The target was a transcriptional regulator from Fictibacillus.

Target sequence: MPLSDKQIKAMEQKREKILQQAIILFAEQGYESTTIAKVAKASGVSFGSVFTYFENKDQLFYHAVTEPLNTVFKVDLLDFDPEAEDLLAEIKSMIDNHIRIFIEMRTYLQLVVQVIGQHTKFPEPFKELDDFSIEFIQKLILIITNAQRRCVLEDSDADLTATAYLGFLLGIRLTFTDYAVSRIWEKLKIPAFQLLYPKR

Starting minibinder sequence: GLKPKLVRKMDSSFGIYYRVFFGDEDDDDDPDDAEVVVVFKLDENGDPKVVSVEPRDDDELSDEEREELIREAREFIKENL

Modelled complex:
């Protein structure tokens, strides 16, 4: 018997609610302290009904890490044009956008930095994050290299510059998790830009 | 005691999983009433290998209780699939 469109949407909304509560709990309490029972309680669903949507805790954790990566974070972080006509304006817009994402996705990014820091424990979700970080760094290298060629940025090692830029954003997220937060993060666009070695 | 009430299959990109829902002997076969779920993944030979035991209250299962639940769940799979 096929489900109606209304029934499909209701199931998708319930699954998403469970996933969002799982992200919060994993980010705040860690993998070991988070149980299916706690996720169910936070989601307002029965313990057993979580298994309608997720195979077990390991699979719930994998989806908690990888679904926001693929649906939002990856798309938004890569939303810049290395071939833009005005690369200075494009780089400033890119930084503003990256800062906005790190503010708005704070809880998810707290989970991401835990997975990176414990990558030998979480090899499957880590591989997905690592594959994206390689893609992101490669696109950063391209815009940095093009900006250096156009004399918008000083000549420097573009690979190290891109790596430092990503490391800066992740390091602040890891270090200052208790910042409430948009105020300090808005100011971080200045050092983020300076890390790229802009010309005067 | 806890008895296996229901088994559900789930196909995923990570393999085929069977989840066996345990409840009190007098409870109906409603997964919403489950006290423990035992999760298996099929190996390359199609044999169910336990991957987790998910109690509603994590602090209450001894190693002996876990092994008995796993044994009962494996037998329930054989009888019902």
């Amino acid at each position: 018997m096929p489900l109606s469109d209304k029934q499909i949407k209701a199931m998708e909304q319930k699954r998403e609610k469970i996933l969002q509560q799982a992200i919060i709990l994993f980010a705040e309490q860690g993998y070991e302290s988070t149980t299916i029972a706690k996720v169910a309680k936070a989601s307002g669903v029965s313990f057993g009904s979580v298994f309608t949507y997720f195979e077990n805790k390991d699979q719930l954790f994998y989806h908690a890490v990888t679904e926001p990566l693929n649906t939002v974070f990856k798309v938004d972080l890569l939303d810049f044009d290395p071939e833009a006509e005005d690369l200075l304006a494009e780089i400033k817009s890119m930084i503003d956008n990256h800062i906005r994402i790190f503010i708005e996705m704070r809880t998810y990014l707290q989970l991401v930095v835990q997975v990176i820091g414990q990558h030998t424990k979480f090899p499957e979700p880590f591989k997905e994050l690592d594959d994206f970080s390689i893609e992101f760094i490669q696109k950063l290298i391209l815009i940095i290299t093009n900006a250096q060629r156009r004399c918008v940025l000083e000549d420097s090692d573009a690979d190290l510059t891109a790596t430092a830029y990503l490391g800066f954003l992740l390091g602040i997220r890891l270090t200052f998790t208790d910042y409430a937060v948009s105020r300090i993060w808005e100011k971080l666009k200045i050092p983020a830009f300076q890390l790229l070695y802009p010309k005067r | 005691g806890l008895k296996p009430k229901l088994v559900r299959k789930m196909d995923s990109s990570f393999g085929i999983y069977y989840r066996v829902f345990f409840g009190d002997e007098d409870d109906d076969d409603d997964p919403d009433d489950a006290e423990v779920v035992v999760v298996f993944k099929l190996d390359e030979n199609g044999d169910p290998k336990v991957v987790s035991v998910e109690p509603r209250d994590d602090d209450e299962l001894s190693d002996e209780e876990r092994e008995e639940l796993i044994r009962e769940a494996r037998e329930f799979i054989k009888e019902n699939l």

Every structure and every effect on binding described here came from computation, with nothing measured experimentally.

## Variant 1: V37W

V37W was predicted to diminish binding sharply. Val37, on the binder's third strand, had rested against the target's helical Phe47 and Phe51, but with tryptophan no reliable complex emerged. The indole was probably too bulky to fit between the sheet and those rings.

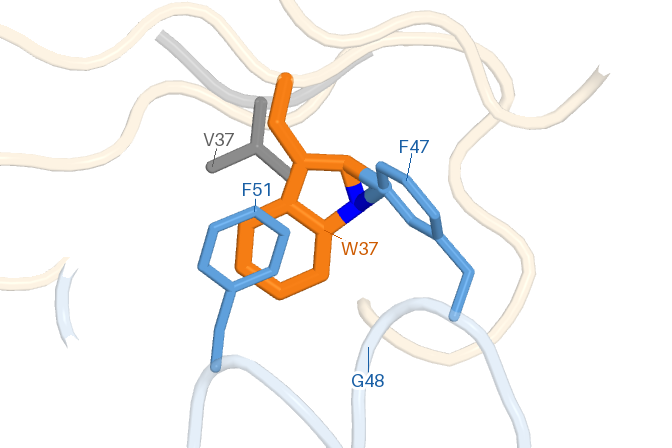
V37W beside target Phe47, Gly48 and Phe51, with the old side chain gray, the new one orange and target residues blue. Each close-up shows one of several predicted models, with close polar atoms joined by dashes; some don't hold up in repeat predictions, and the text doesn't count them.

## Variant 2: E35D

The edit E35D was predicted to be neutral and was not kept. On the same strand, glutamate and the shorter aspartate both merely grazed target Phe47. Binder Asp58 gained a contact with target Lys38, to no evident benefit.

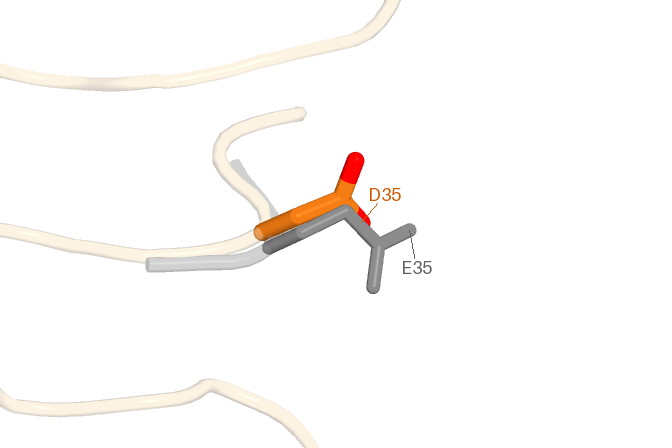
E35D, with no target residue close enough to draw.

## Variant 3: R8M+Y17W+E35M+V36E

Together, R8M+Y17W+E35M+V36E were predicted to be strongly deleterious. The binding mode became uncertain. Of these binder strand residues, Tyr17 had the most to lose, lying against target Glu55 and hydrogen bonding to Gln59. Arg8 had no steady contact, while Glu35 and Val36 only brushed target Phe47. Replacing the tyrosine was a plausible cause, but it was not tested alone.

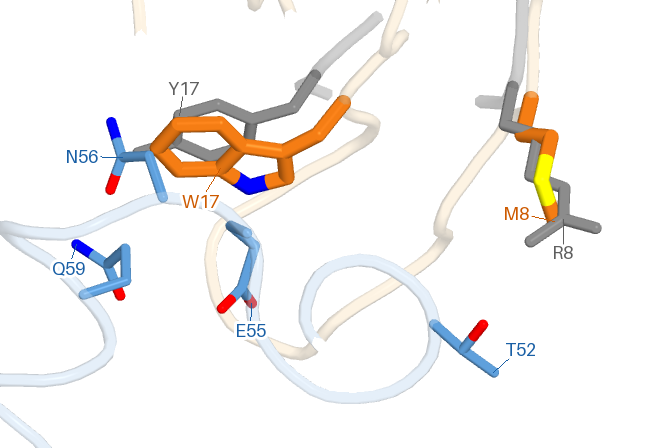
Y17W and R8M with target Thr52, Glu55, Asn56 and Gln59.

## Variant 4: P55L

P55L was predicted to boost binding, and it became the best design so far. Proline on the binder's fourth strand had skimmed target Phe47, and leucine lightly touched Ala37 as well. The neighboring binder Glu54 settled against Phe47 while losing its hydrogen bond to the backbone of target Lys57. Removing proline's constraint may have let the strand fit the aromatic patch better.

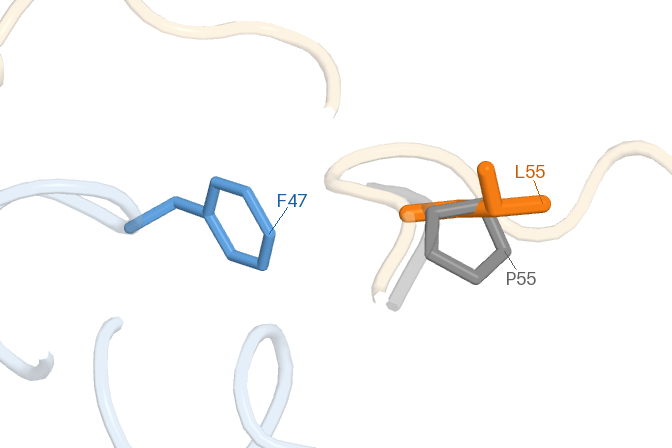
P55L beside target Phe47.

## Variant 5: E35D

On this new background, E35D was predicted to be deleterious. Either acid again only grazed target Phe47, but binder Ser12 lost its packing against target Glu55. The local contacts did not explain why a previously neutral edit now carried a cost.

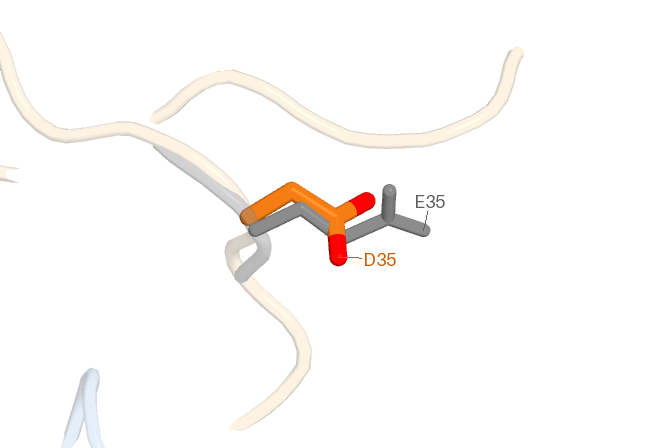
E35D, with no target residue within drawing range.

## Variant 6: M10S+Y17F+D32A+E35R

M10S+Y17F+D32A+E35R was predicted to diminish binding severely. No dependable placement was found for the binder. Its Met10 had packed against target Phe54 and Glu55, Tyr17 against Glu55, and the loop residue Asp32 had hydrogen bonded to Ser46, while Glu35 was peripheral. Shortening the methionine, removing two hydrogen bonding groups and reversing a charge could each have contributed.

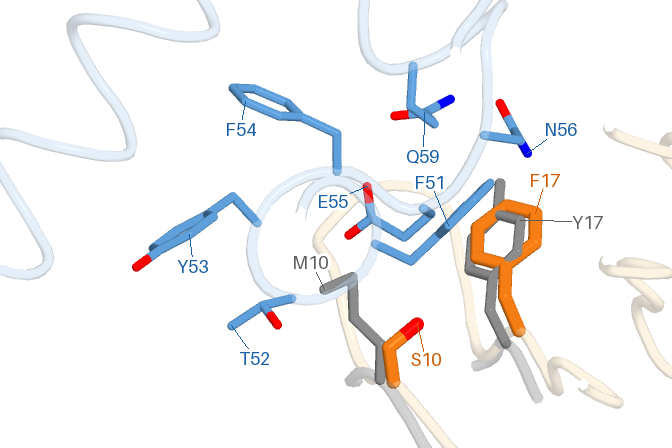
M10S and Y17F near target Phe51 through Asn56, and Gln59.

## Variant 7: F14G+E54D+R56K+L69I

The prediction for F14G+E54D+R56K+L69I was neutral, so the set was not retained. Glycine removed the binder loop's contacts with target Gln59 and Tyr62. Binder Asp54 kept glutamate's contacts with target Phe47 and Phe51, Lys56 kept arginine's with Phe47, and helical position 69 stayed clear of the target. Elsewhere, binder Val39 reached target Phe51 and Met10 left target Phe54. Gains and losses may have canceled.

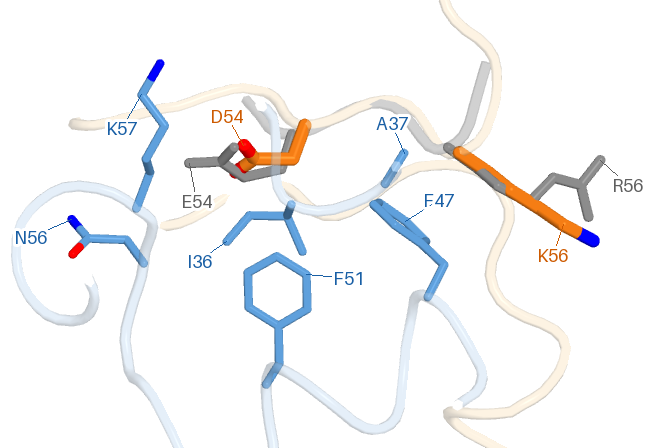
E54D and R56K with target Ile36, Ala37, Phe47, Phe51, Asn56 and Lys57.

## Variant 8: E54D

By itself, E54D was predicted to be beneficial and was carried forward. The shorter acid still lay against target Phe47 and Phe51. Binder Asp58 gained a hydrogen bond to target Thr35, although binder Met10 and Val39 lost contact with target Phe54 and Asn56, respectively. Aspartate perhaps fitted more comfortably beside the rings, and its companions in the previous variant had apparently offset this benefit.

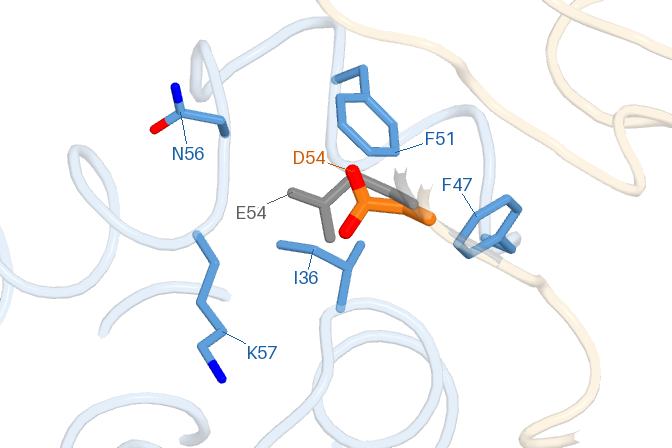
E54D with target Ile36, Phe47, Phe51, Asn56 and Lys57.

## Variant 9: R19Y+A34M+V37I+R56H

Binding was predicted to diminish with R19Y+A34M+V37I+R56H. On the binder's second strand, Tyr19 traded arginine's hydrogen bond to the target Phe51 backbone for one to the Glu55 backbone, and packed against both residues. Ile37 and His56 preserved their predecessors' contacts, and Met34 remained marginal. However, binder Phe14 lost target Tyr62, Phe21 lost Phe51, and Asp58 lost its bond to Thr35. Added bulk may have shifted the sheet, though no single edit could be blamed.

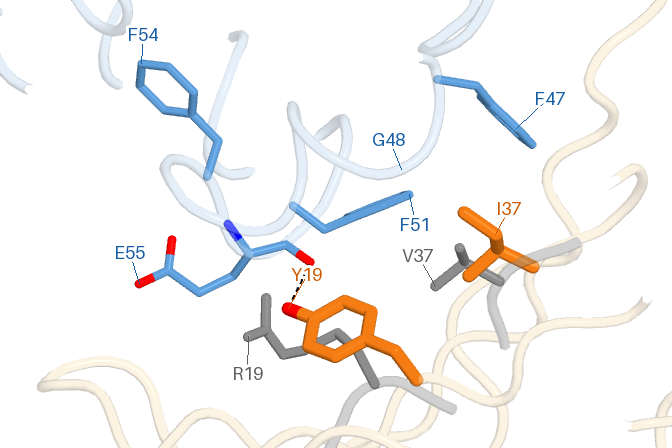
R19Y and V37I with target Phe47, Gly48, Phe51, Phe54 and Glu55.

## Variant 10: R19K+P31V+S52G+R56A

R19K+P31V+S52G+R56A was predicted to boost binding, and all four edits were kept. Binder Lys19 retained the hydrogen bond to the target Phe51 backbone and added packing against that residue. Val31, like proline, skimmed target Gly48 and Ser49, and Ala56 still met Phe47. Gly52 gave up a faint contact with target Asn56, but the adjacent binder Val51 gained a backbone hydrogen bond to it, and Met10 regained target Phe54. Smaller side chains may have allowed a closer approach.

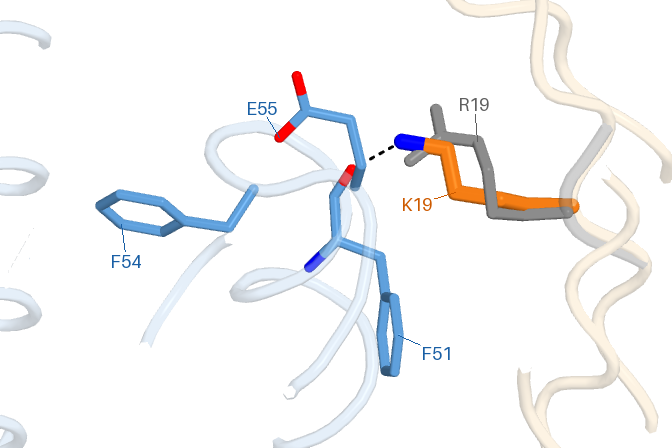
R19K beside target Phe51, Phe54 and Glu55.

## Variant 11: L69F

L69F was predicted to leave binding essentially unchanged and was set aside. Neither side chain at this position in the binder's helix made steady contact with the target.

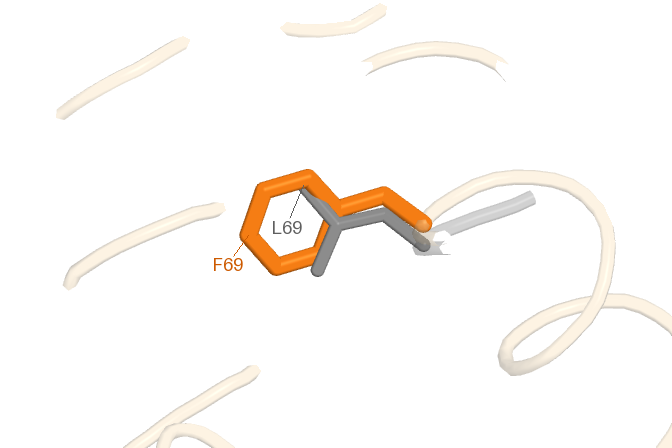
L69F, with no target residue near enough to show.

## Variant 12: D63E

D63E was predicted to be neutral, and the best design so far stood. The edit lengthened an acid in the binder's helix, and neither form engaged the target.

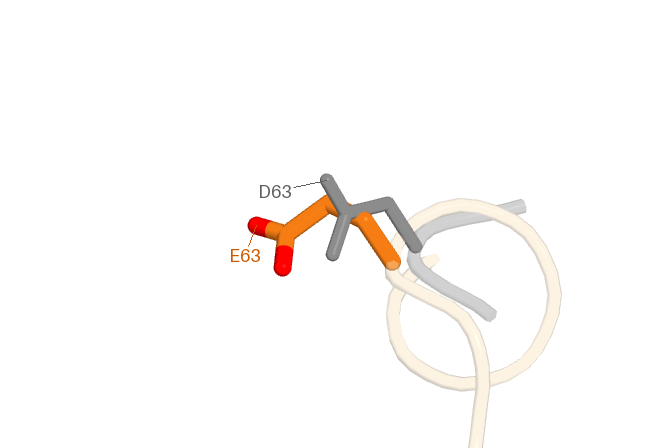
D63E, with no target residue close enough to appear.

## Variant 13: V37Q

For V37Q, the predicted effect was strongly deleterious. As with tryptophan, the complex could no longer be modelled with confidence. Glutamine put a longer, polar side chain where binder Val37 had met target Phe47 and Phe51. Taken together, the two results suggested a need for a compact hydrophobic residue.

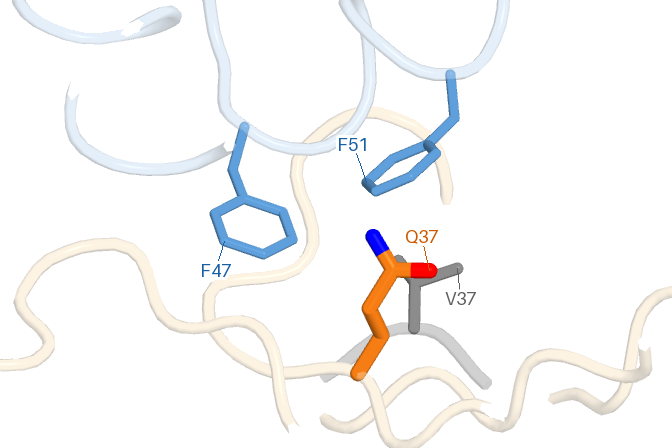
V37Q beside target Phe47 and Phe51.

## Variant 14: V31P

Restoring proline with V31P was predicted to diminish binding greatly. Valine in this binder loop had only brushed target Gly48 and Ser49, and proline brushed Gly48 alone. The backbone hydrogen bond from binder Val51 to target Asn56 also disappeared. So large an effect from such light contacts suggested that proline's restricted backbone altered how the binder sat.

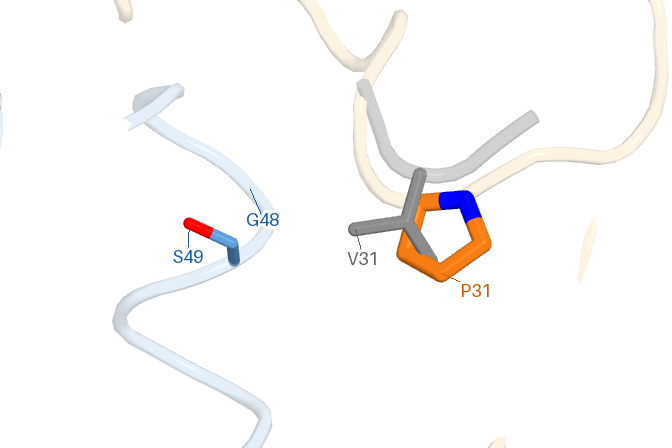
V31P beside target Gly48 and Ser49.

## Variant 15: R8L+D27A+D33N+L69F

R8L+D27A+D33N+L69F was predicted to be beneficial, giving a new best design so far. Binder Leu8, like arginine, only grazed target Thr52, and the other three positions stayed out of steady contact. The gains came elsewhere: binder Lys19 added a hydrogen bond to the target Phe54 backbone and packed against Glu55, while Val31 settled against Thr52. Removing three charges may have helped indirectly. L69F had been neutral alone, and the other edits were not separated.

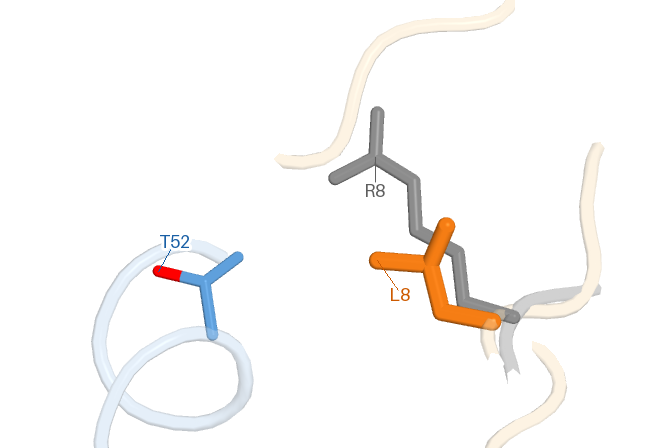
R8L beside target Thr52.

## Variant 16: K19R+N33D+D54E+A56R

Reverting four residues with K19R+N33D+D54E+A56R was predicted to be highly deleterious. Binder Lys19 had hydrogen bonded to the backbones of target Phe51, Phe54 and Glu55, whereas arginine held only Phe51. Binder Glu54 added a contact with target Ile36, Arg56 still met Phe47, and position 33 remained uninvolved. Binder Val51 lost its bond to target Asn56. Lysine's compact ammonium group may have suited the cluster of backbone carbonyls better, but the edits could not be judged individually.

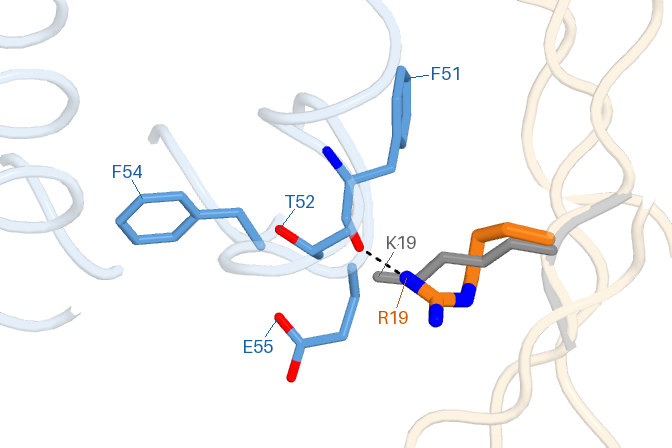
K19R with target Phe51, Thr52, Phe54 and Glu55.

## What the target wants

The best design overall was variant 15, predicted to bind far better than the start. It carried R8L+R19K+D27A+P31V+D33N+S52G+E54D+P55L+R56A+L69F.

Final sequence: GLKPKLVLKMDSSFGIYYKVFFGDEDADDDVDNAEVVVVFKLDENGDPKVVGVDLADDDELSDEEREEFIREAREFIKENL

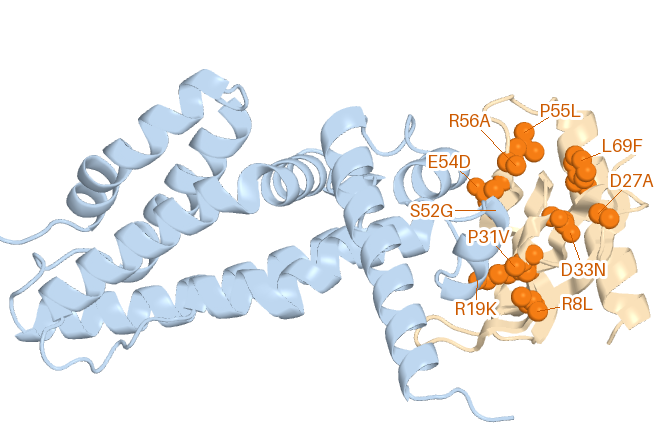
The final complex, with the target pale blue, the binder pale orange and side chains differing from the start as orange spheres.

The predictions favored a binder sheet fitted closely over target Phe47 and Phe51. They preferred compact, hydrophobic valine at binder position 37 and aspartate over glutamate at 54, with Phe21, Val39 and Ala56 completing the patch. Lysine at binder position 19 appeared well suited to the target backbone at Phe51, Phe54 and Glu55, although it was never tested alone.

Around this core, binder Met10, Ser12 and Tyr17 met target Glu55, and Phe14 covered Gln59, Tyr62 and His63. Further hydrogen bonds joined binder Asp32 to target Ser46, Asp58 to Thr35, and the Val51 backbone to Asn56.

The predictions argued against bulky or polar residues at binder position 37, and against proline at 31 and 55, where valine and leucine did better. Single edits at binder helix positions 63 and 69, away from the interface, offered no predicted gain.